# A nanobody against the surface of profilin-1

The surface that the binder came to cover on profilin-1 (pfn-1), an actin-binding protein of Caenorhabditis elegans, spanned several strands, their connecting loops and two helical segments. It mixed small nonpolar side chains with aromatic and charged ones.

Target sequence: MSGWNAYIDTMTAAAPSIKRCAIVGAADGSVWARTEADNVFKASEEELKTFVALFNDVTQVPAKGADIEGVHYVVPRTEESLIFGKKENTGFFAVKTKSAVLIAVYEGPNEVAAQVRKAVESMQTYLNNAGY

Starting nanobody (VHH) sequence: EVQLVESGGGLVQPGGSLTLSCAASGFTFDDYALAWYRQAPGKKRELVAGISSGGDTVYMDSVKGRFTISRDNAKNSVYLQMNSLRAEDTAVYYCAAPKPPDEGYGFDYWGQGTLVTVSS

Predicted starting complex, target first:
């Protein structure tokens, strides 16, 4: 449990524009780790269960958007293991590993989004290589 | 080549209405979300409204209830109906589209913009 918090720290250090993030179980959306304190990642168990299920068929997501933390995002497009959403000057990237979904919510322009994507994809690769 | 051409900007009084249009070409329009961004002098560009390929919408809070984004896939066009316009809505408005998969980070293609001025 405490080991998963180190991965949260790694992602937020790699892309400081990440305001909130979480690592959740791909099967049920259970929270393995998340940002806390001033930047609490606030998504209900039911919302996370619905969210991770989007990865069962990512092709349907761009038509209806996605919700996280009670915020609705337009999803411009998806990739096999990646969903990203946009609203105002904020967005999210979510990637699926073998066992988990990594979620990062950020603020900023496209340059910031590139950093966030790189951070979550690097962790995705690391966790997949470690068997997760 | 992707092209996005905005039109419909102009001078309008506070409380007035304006419809912006964006004609798109060079990509499979029906498959992608489209967006309107705006940029006021000295400000960063901000996403005003987005519309998914299936017609689902998102709005920035300050325009919600006043602006409506829509699309007409038969005409490869996206629209922004702007009602109850305020001075702070003055900006250049840009139509935007995402790059193809594995190349982009969001809405990365832009038109040239159309100026909206809300002034007495």
């Amino acid at each position: 449990m405490s080991g998963w918090n180190a991965y949260i720290d790694t992602m937020t250090a790699a892309a400081p524009s990440i305001k909130r993030c979480a690592i959740v179980g791909a099967a049920d959306g259970s929270v393995w780790a998340r940002t806390e304190a001033d930047n609490v990642f606030k998504a209900s168990e039911e919302e996370l269960k619905t969210f991770v299920a989007l990865f069962n068929d990512v092709t349907q997501v761009p038509a209806k958007g996605a919700d996280i933390e009670g915020v609705h995002y337009v999803v411009p497009r998806t990739e096999e293991s990646l969903i990203f959403g946009k609203k105002e000057n904020t967005g999210f990237f979510a990637v699926k590993t073998k066992s988990a979904v990594l979620i990062a919510v950020y603020e900023g322009p496209n340059e910031v989004a590139a950093q966030v994507r790189k951070a979550v994809e690097s962790m995705q690769t690391y966790l997949n290589n470690a068997g997760y | 080549e992707v092209q996005l051409v905005e039109s419909g900007g102009g001078l309008v009084q506070p409380g007035g209405s304006l419809t912006l249009s964006c004609a798109a070409s060079g990509f499979t329009f029906d498959d992608y979300a489209l967006a309107w961004y705006r940029q006021a002098p000295g400000k960063k560009r901000e996403l005003v409204a987005g519309i998914s390929s299936g017609g689902d919408t998102v709005y920035m809070d300050s325009v919600k209830g006043r602006f409506t984004i829509s699309r007409d896939n038969a005409k490869n066009s996206v629209y922004l109906q702007m009602n109850s316009l305020r001075a702070e809505d003055t900006a250049v408005y840009y139509c935007a589209a995402p790059k193809p998969p594995d190349e982009g980070y969001g809405f990365d293609y832009w038109g040239q913009g159309t100026l909206v001025t809300v002034s007495s």

Residues are numbered sequentially along each chain, not by an antibody scheme. On the target, helical P62, A63 and K64 preceded a strand carrying H72, Y73 and V74, which led into a loop containing P76, R77 and E79. The stretch from K86 to E88 and a helix bearing N110, A113, A114 and R117 also belonged to the site. All structures and binding effects here were inferred by computation, and none was measured.

A script chose the swaps, making each variant from the current lead, the best design up to that point. The first lead was the starting nanobody, which could not be placed on the target with confidence.

## CDR3 and its neighbouring loops

Variant 1 combined I51->Y in CDR2 with G104->Q in CDR3, and the modelled interaction probably got weaker. One swap introduced an aromatic ring, and the other gave a flexible glycine position a polar side chain. Neither design had a dependable placement, so contacts could not explain the result. The starting design remained the current lead.

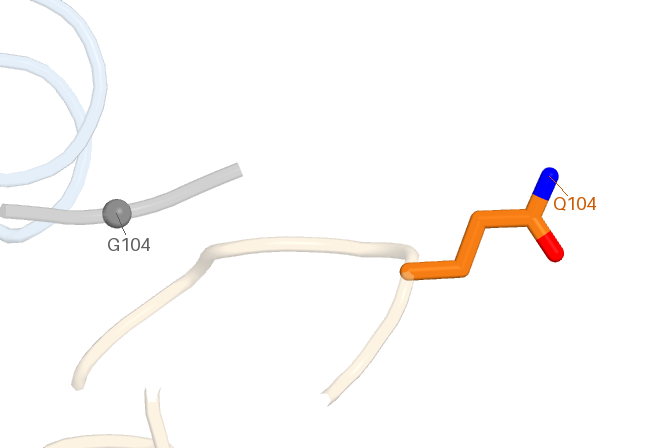
G104->Q is shown with the old binder laid onto the new pose, the old side chain gray and the new one orange; target residues, blue in close-ups, are too distant to be drawn here. The close-ups each come from a single predicted structure, whose polar contacts are dashed; the text counts only contacts that most of the models share.

Variant 2 carried only D102->T in CDR3 and was expected to be a weaker binder, with some doubt. Trading a negative charge for a small neutral side chain left the binding geometry unresolved, and the swap was dropped.

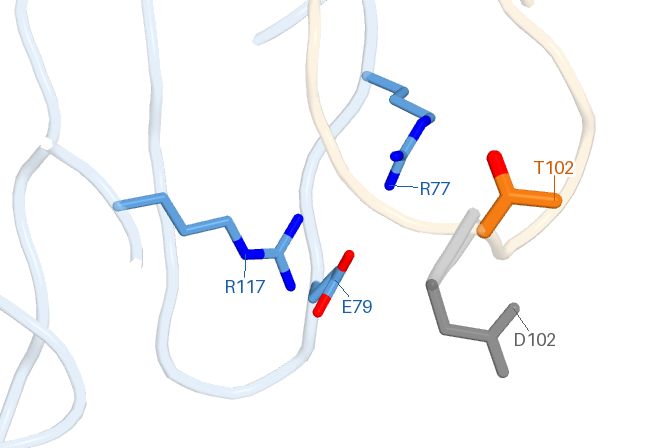
The binder's D102->T is shown with target residues R77, E79 and R117.

With A33->I in CDR1 and Y105->T in CDR3, variant 3 probably weakened the modelled interaction as well. It added bulk to one loop and took a ring from another, but there were again no trustworthy contacts to interpret. Neither swap was kept.

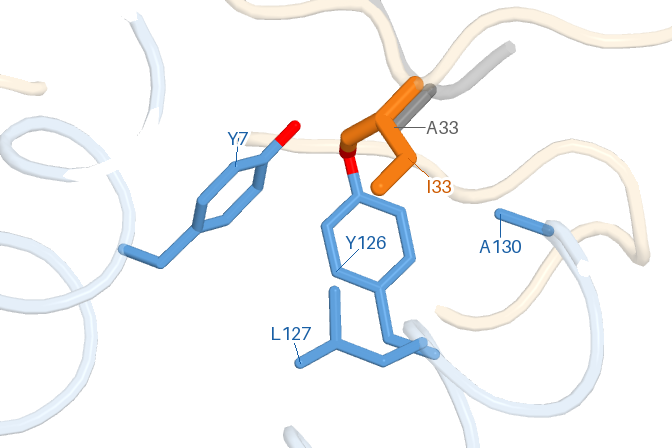
A33->I is shown with target Y7, Y126, L127 and A130, the old binder laid onto the new pose.

Variant 4 paired D30->R in CDR1 with D102->P in CDR3 and was expected to be a stronger binder. The nanobody now took a definite position, in which the backbone of its P102 formed a hydrogen bond with target R117. Binder R30 made no consistent contact. Proline restricts backbone rotation, so it may have held CDR3 in a shape that offered a carbonyl oxygen to the arginine, although the two swaps were not separated here. This variant became the current lead.

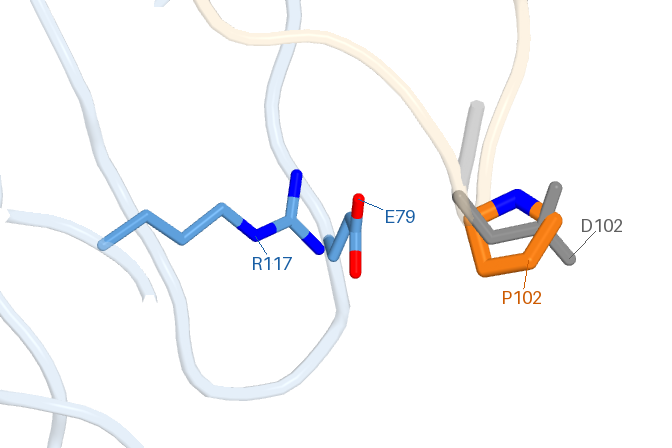
The binder's D102->P is shown with target E79 and R117.

In variant 5, R30->D and D31->T in CDR1 accompanied P100->E in CDR3, and the modelled interaction got stronger. Binder position 30 still had no stable partner, which suggested that its arginine had been dispensable. Binder T31 grazed target P62 and P76, where D31 had grazed only P62, and binder E100 brushed target R77 just as the proline had. A glutamate near an arginine could supply some electrostatic attraction, but no salt bridge appeared, and these faint contacts did not explain the gain. All three swaps went forward.

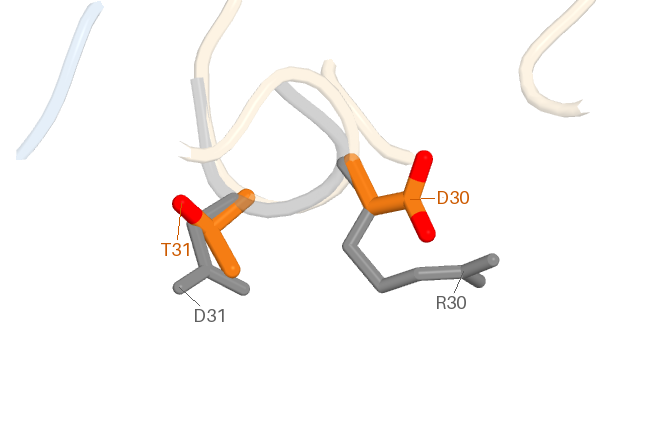
D31->T and R30->D are shown, with no target residue near enough to be drawn.

Variant 6 made T31->D in CDR1 and E100->P and P102->Y in CDR3, and was expected to be a far weaker binder. Its placement became uncertain, so the bond from binder position 102 to target R117 and the light contacts at binder positions 31 and 100 could no longer be assigned. Variant 4 had held a definite position with both D31 and P100, making the exchange of proline for tyrosine the likeliest cause. Variant 5 remained the current lead.

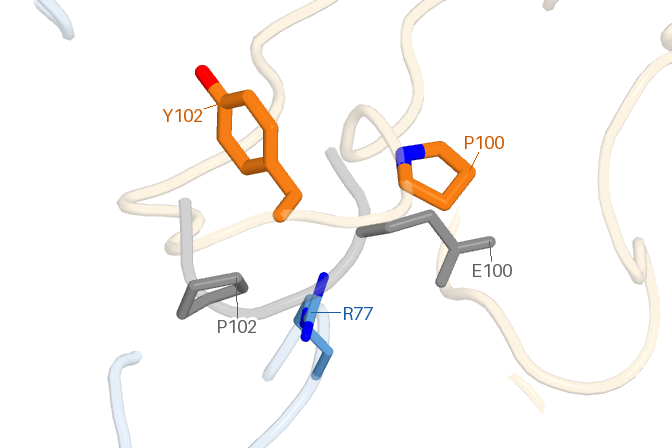
P102->Y and E100->P are shown with target R77, the old binder superimposed on the new pose.

## CDR2 and the target surface from P62 to V74

Variant 7 brought S52->Y and V58->R into CDR2 and P101->D into CDR3, and the modelled interaction got much weaker. In the current lead, binder S52 hydrogen-bonded to the backbone of target A63, binder V58 rested against target H72, Y73 and V74, and binder P101 lay against target R77 and E79. After the swaps, no reliable arrangement remained. Two large side chains may have crowded a closely fitting CDR2, but the new charge in CDR3 could also have contributed. The variant was discarded.

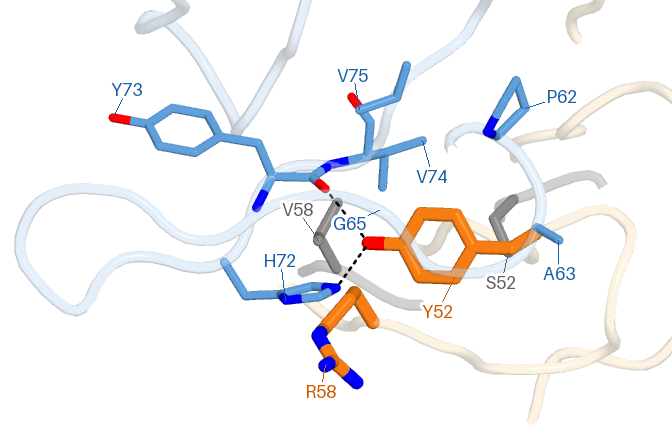
S52->Y and V58->R are shown with target P62, A63, G65 and H72 through V75.

Variant 8 combined T31->D in CDR1, S52->G in CDR2 and Y109->S in CDR3, and was expected to be a far stronger binder. Binder D31 only skimmed target P62, and binder position 109 had no lasting contact before or after. The binder's G52 gave up the serine's hydrogen bond to target A63 and only lightly touched target P62 and V74. Its neighbours, however, gained contacts: binder S53 settled against target P62, and binder D56 against target H72.

Removing a side chain may have let CDR2 sit closer, with the added packing outweighing the lost bond. That remained an inference, since the glycine was never tested alone. All three swaps entered the current lead.

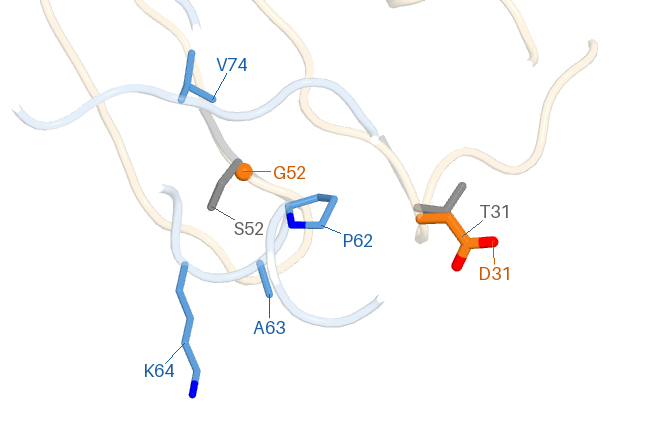
S52->G and T31->D are shown with target P62, A63, K64 and V74.

## The CDR3 tip and the helix bearing R117

The single CDR3 swap P102->G made the modelled interaction weaker in variant 9. The glycine's backbone bonded to target E79, whereas the proline's had bonded to R117, and binder Y105 lost its packing against that same arginine. A new hydrogen bond from binder D108 to target N110 did not make up the difference. This isolated swap supported the idea that proline's stiffness kept the loop aligned with the target helix, and P102 was retained.

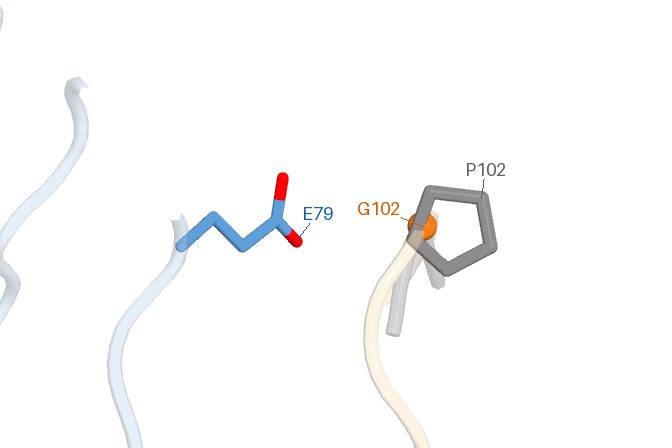
The binder's P102->G is shown with target E79.

Variant 10 changed CDR3 through P102->N, G104->E and Y105->P, and was expected to be a weaker binder. The backbone bonds of binder positions 102 and 104 both moved from target R117 to R77. Binder Y105 had lain across target A113, A114 and R117, whereas P105 met F84, F93 and R117.

Elsewhere, binder E103 gained a backbone bond to target R117, and binder D108 a hydrogen bond to target N110. Against this, binder S53 lost its packing on target P62, while binder K99 and P101 lost their backbone bond and packing, respectively, with target R77. The loop appeared to have rearranged at a cost that reached as far as CDR2. Variant 8 stayed the current lead.

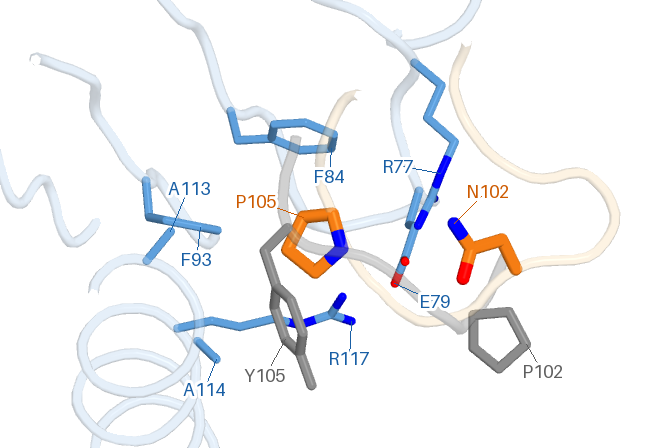
Y105->P and P102->N are shown with target R77, E79, F84, F93, A113, A114 and R117.

## The CDR2 turn and its surroundings

With S53->T and G54->A in CDR2 and S109->Y in CDR3, the modelled interaction of variant 11 got stronger. Binder T53 preserved the serine's contacts: a backbone-to-backbone hydrogen bond with target P62, packing against that proline, and a hydrogen bond to the backbone of target A63. Binder G54 had only brushed those two residues, but A54 sat against A63. Binder V58 also gained contact with target K87, while the restored Y109 had no regular partner.

Each CDR2 swap added one methyl group, a plausible fit to a nonpolar patch of proline and alanine, though no single swap could be credited. This variant became the current lead.

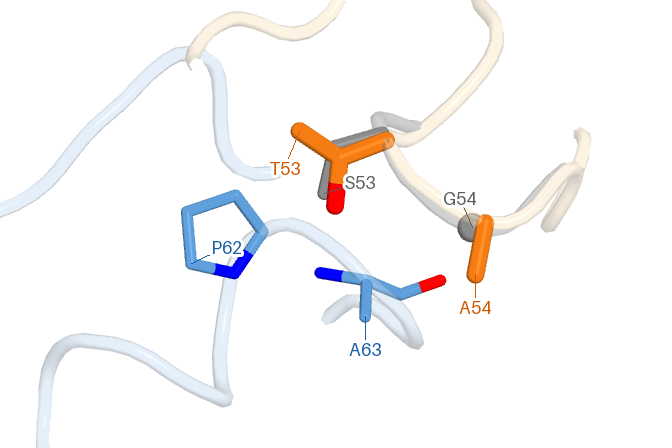
S53->T and G54->A are shown with target P62 and A63.

Variant 12 carried D30->N and L34->M in CDR1 and I51->V in CDR2, and was expected to bind about as well as the current lead. Binder positions 30 and 34 had no sustained contact in either design, and binder V51 grazed target V74 as the isoleucine had. Conservative swaps with so little contact presumably had little to alter, and they were not kept.

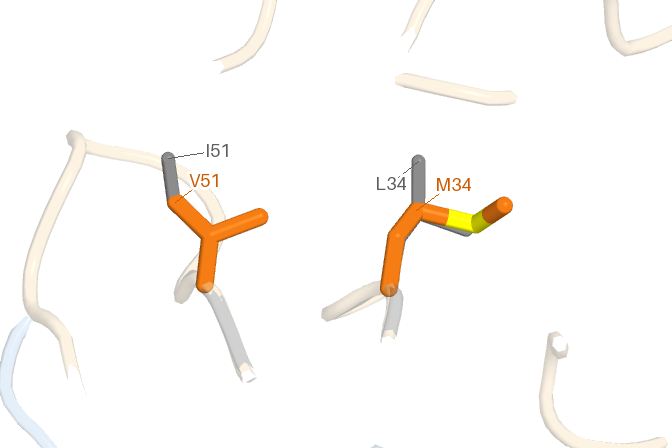
I51->V and L34->M are shown, with no target residue close enough to appear.

## CDR3 and the loop bearing R77

Variant 13 introduced P101->H and D108->Y into CDR3, and the modelled interaction became far weaker. In the current lead, binder P101 rested on target R77 and E79, and binder D108 hydrogen-bonded to target N110. With the two aromatic replacements, the nanobody could no longer be positioned reliably. Crowding, loss of the aspartate's bond or both could have been responsible. Both swaps were dropped.

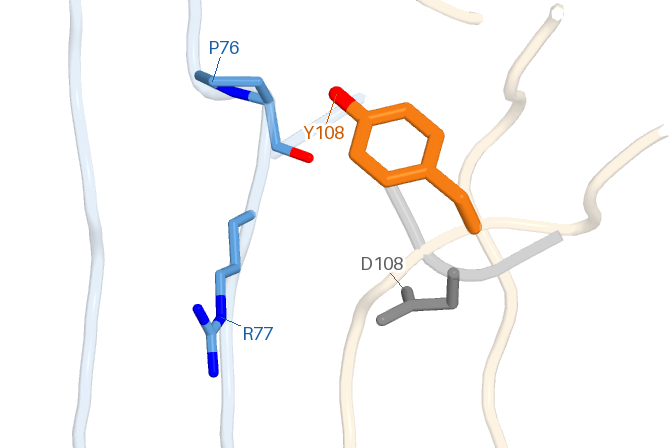
D108->Y is shown with target P76 and R77, the old binder laid onto the new pose.

L34->M in CDR1 and P101->A in CDR3 left the modelled interaction of variant 14 essentially unchanged. Binder M34, like the leucine, had no stable target partner. Binder A101 still packed against target E79 but no longer against R77. Packing was also lost between binder P98 and target R77, and between the binder's framework L47 and target K86. These losses carried no evident penalty, but without a gain the current lead stood.

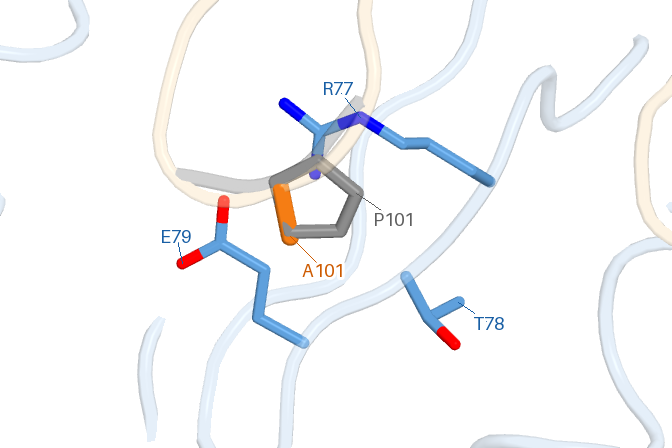
The binder's P101->A is shown with target R77, T78 and E79.

Variant 15 made P101->A alone and was expected to be neither a stronger nor a weaker binder. The alanine again kept the contact with target E79 and gave up that with R77, this time without the losses elsewhere. Proline's rigidity therefore seemed unnecessary at binder position 101. The swap was not carried forward.

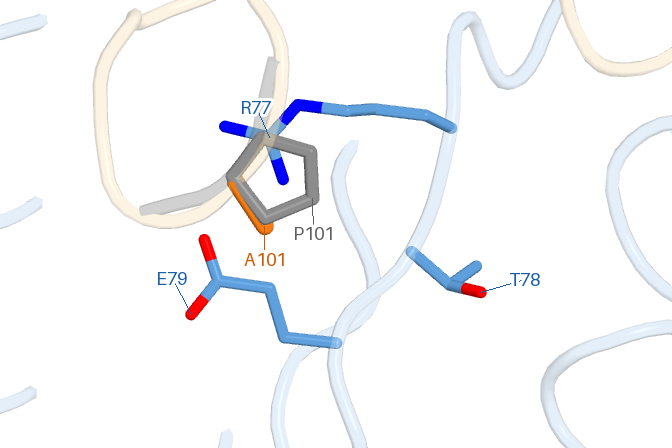
P101->A on its own is shown with target R77, T78 and E79.

## The interface as a whole

The best design overall was variant 11, which had a confidently modelled interface and was expected to be a far stronger binder than the start. Its net swaps were S52->G, S53->T, G54->A, P100->E and D102->P.

Final sequence: EVQLVESGGGLVQPGGSLTLSCAASGFTFDDYALAWYRQAPGKKRELVAGIGTAGDTVYMDSVKGRFTISRDNAKNSVYLQMNSLRAEDTAVYYCAAPKEPPEGYGFDYWGQGTLVTVSS

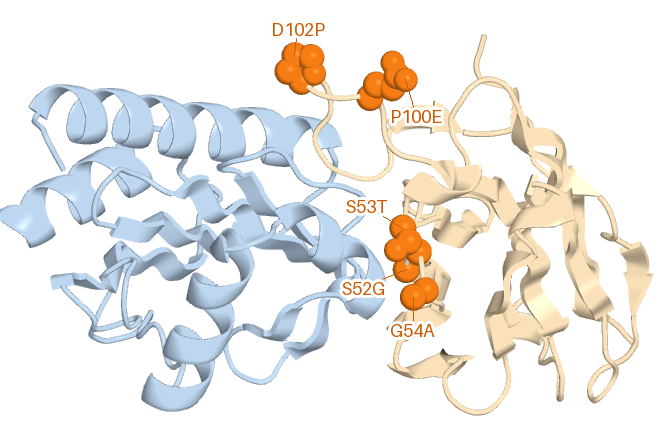
The whole final complex is shown with the target pale blue, the binder pale orange and the side chains that differ from the start as orange spheres.

The predictions favored a CDR3 that presented its backbone to the target's two arginines. Binder K99 and E103 bonded in this way to target R77, and binder P102 and G104 to target R117. Proline at 102 was the best-supported side-chain choice, since glycine alone weakened the modelled interaction. Around these bonds, binder Y105 covered target A113, A114 and R117, binder F107 lay against target V74, P76 and K86, and binder D108 bonded to target N110. Binder position 101 accepted either proline or alanine.

In CDR2, the predictions favored small residues facing target P62 and A63: glycine at 52, threonine at 53 and alanine at 54. Binder D56 met target K64 and H72, and the compact, nonpolar V58 covered the adjacent strand. Untested binder positions supplied further contacts, with Y32 and A33 on target R77 and P76, and L47, Y59, M60 and D61 along target K86 to E88. Binder positions 30, 34 and 109 offered little direct contact.

The predictions argued against replacing the binder's P102. They also disfavored combinations that put bulky side chains at binder positions 52, 58 or 108 alongside aspartate or histidine at 101, or that removed the aromatic ring at 105, although those swaps were never judged singly. What they favored overall was a compact, close-fitting CDR2 and a conformationally restrained CDR3 tip.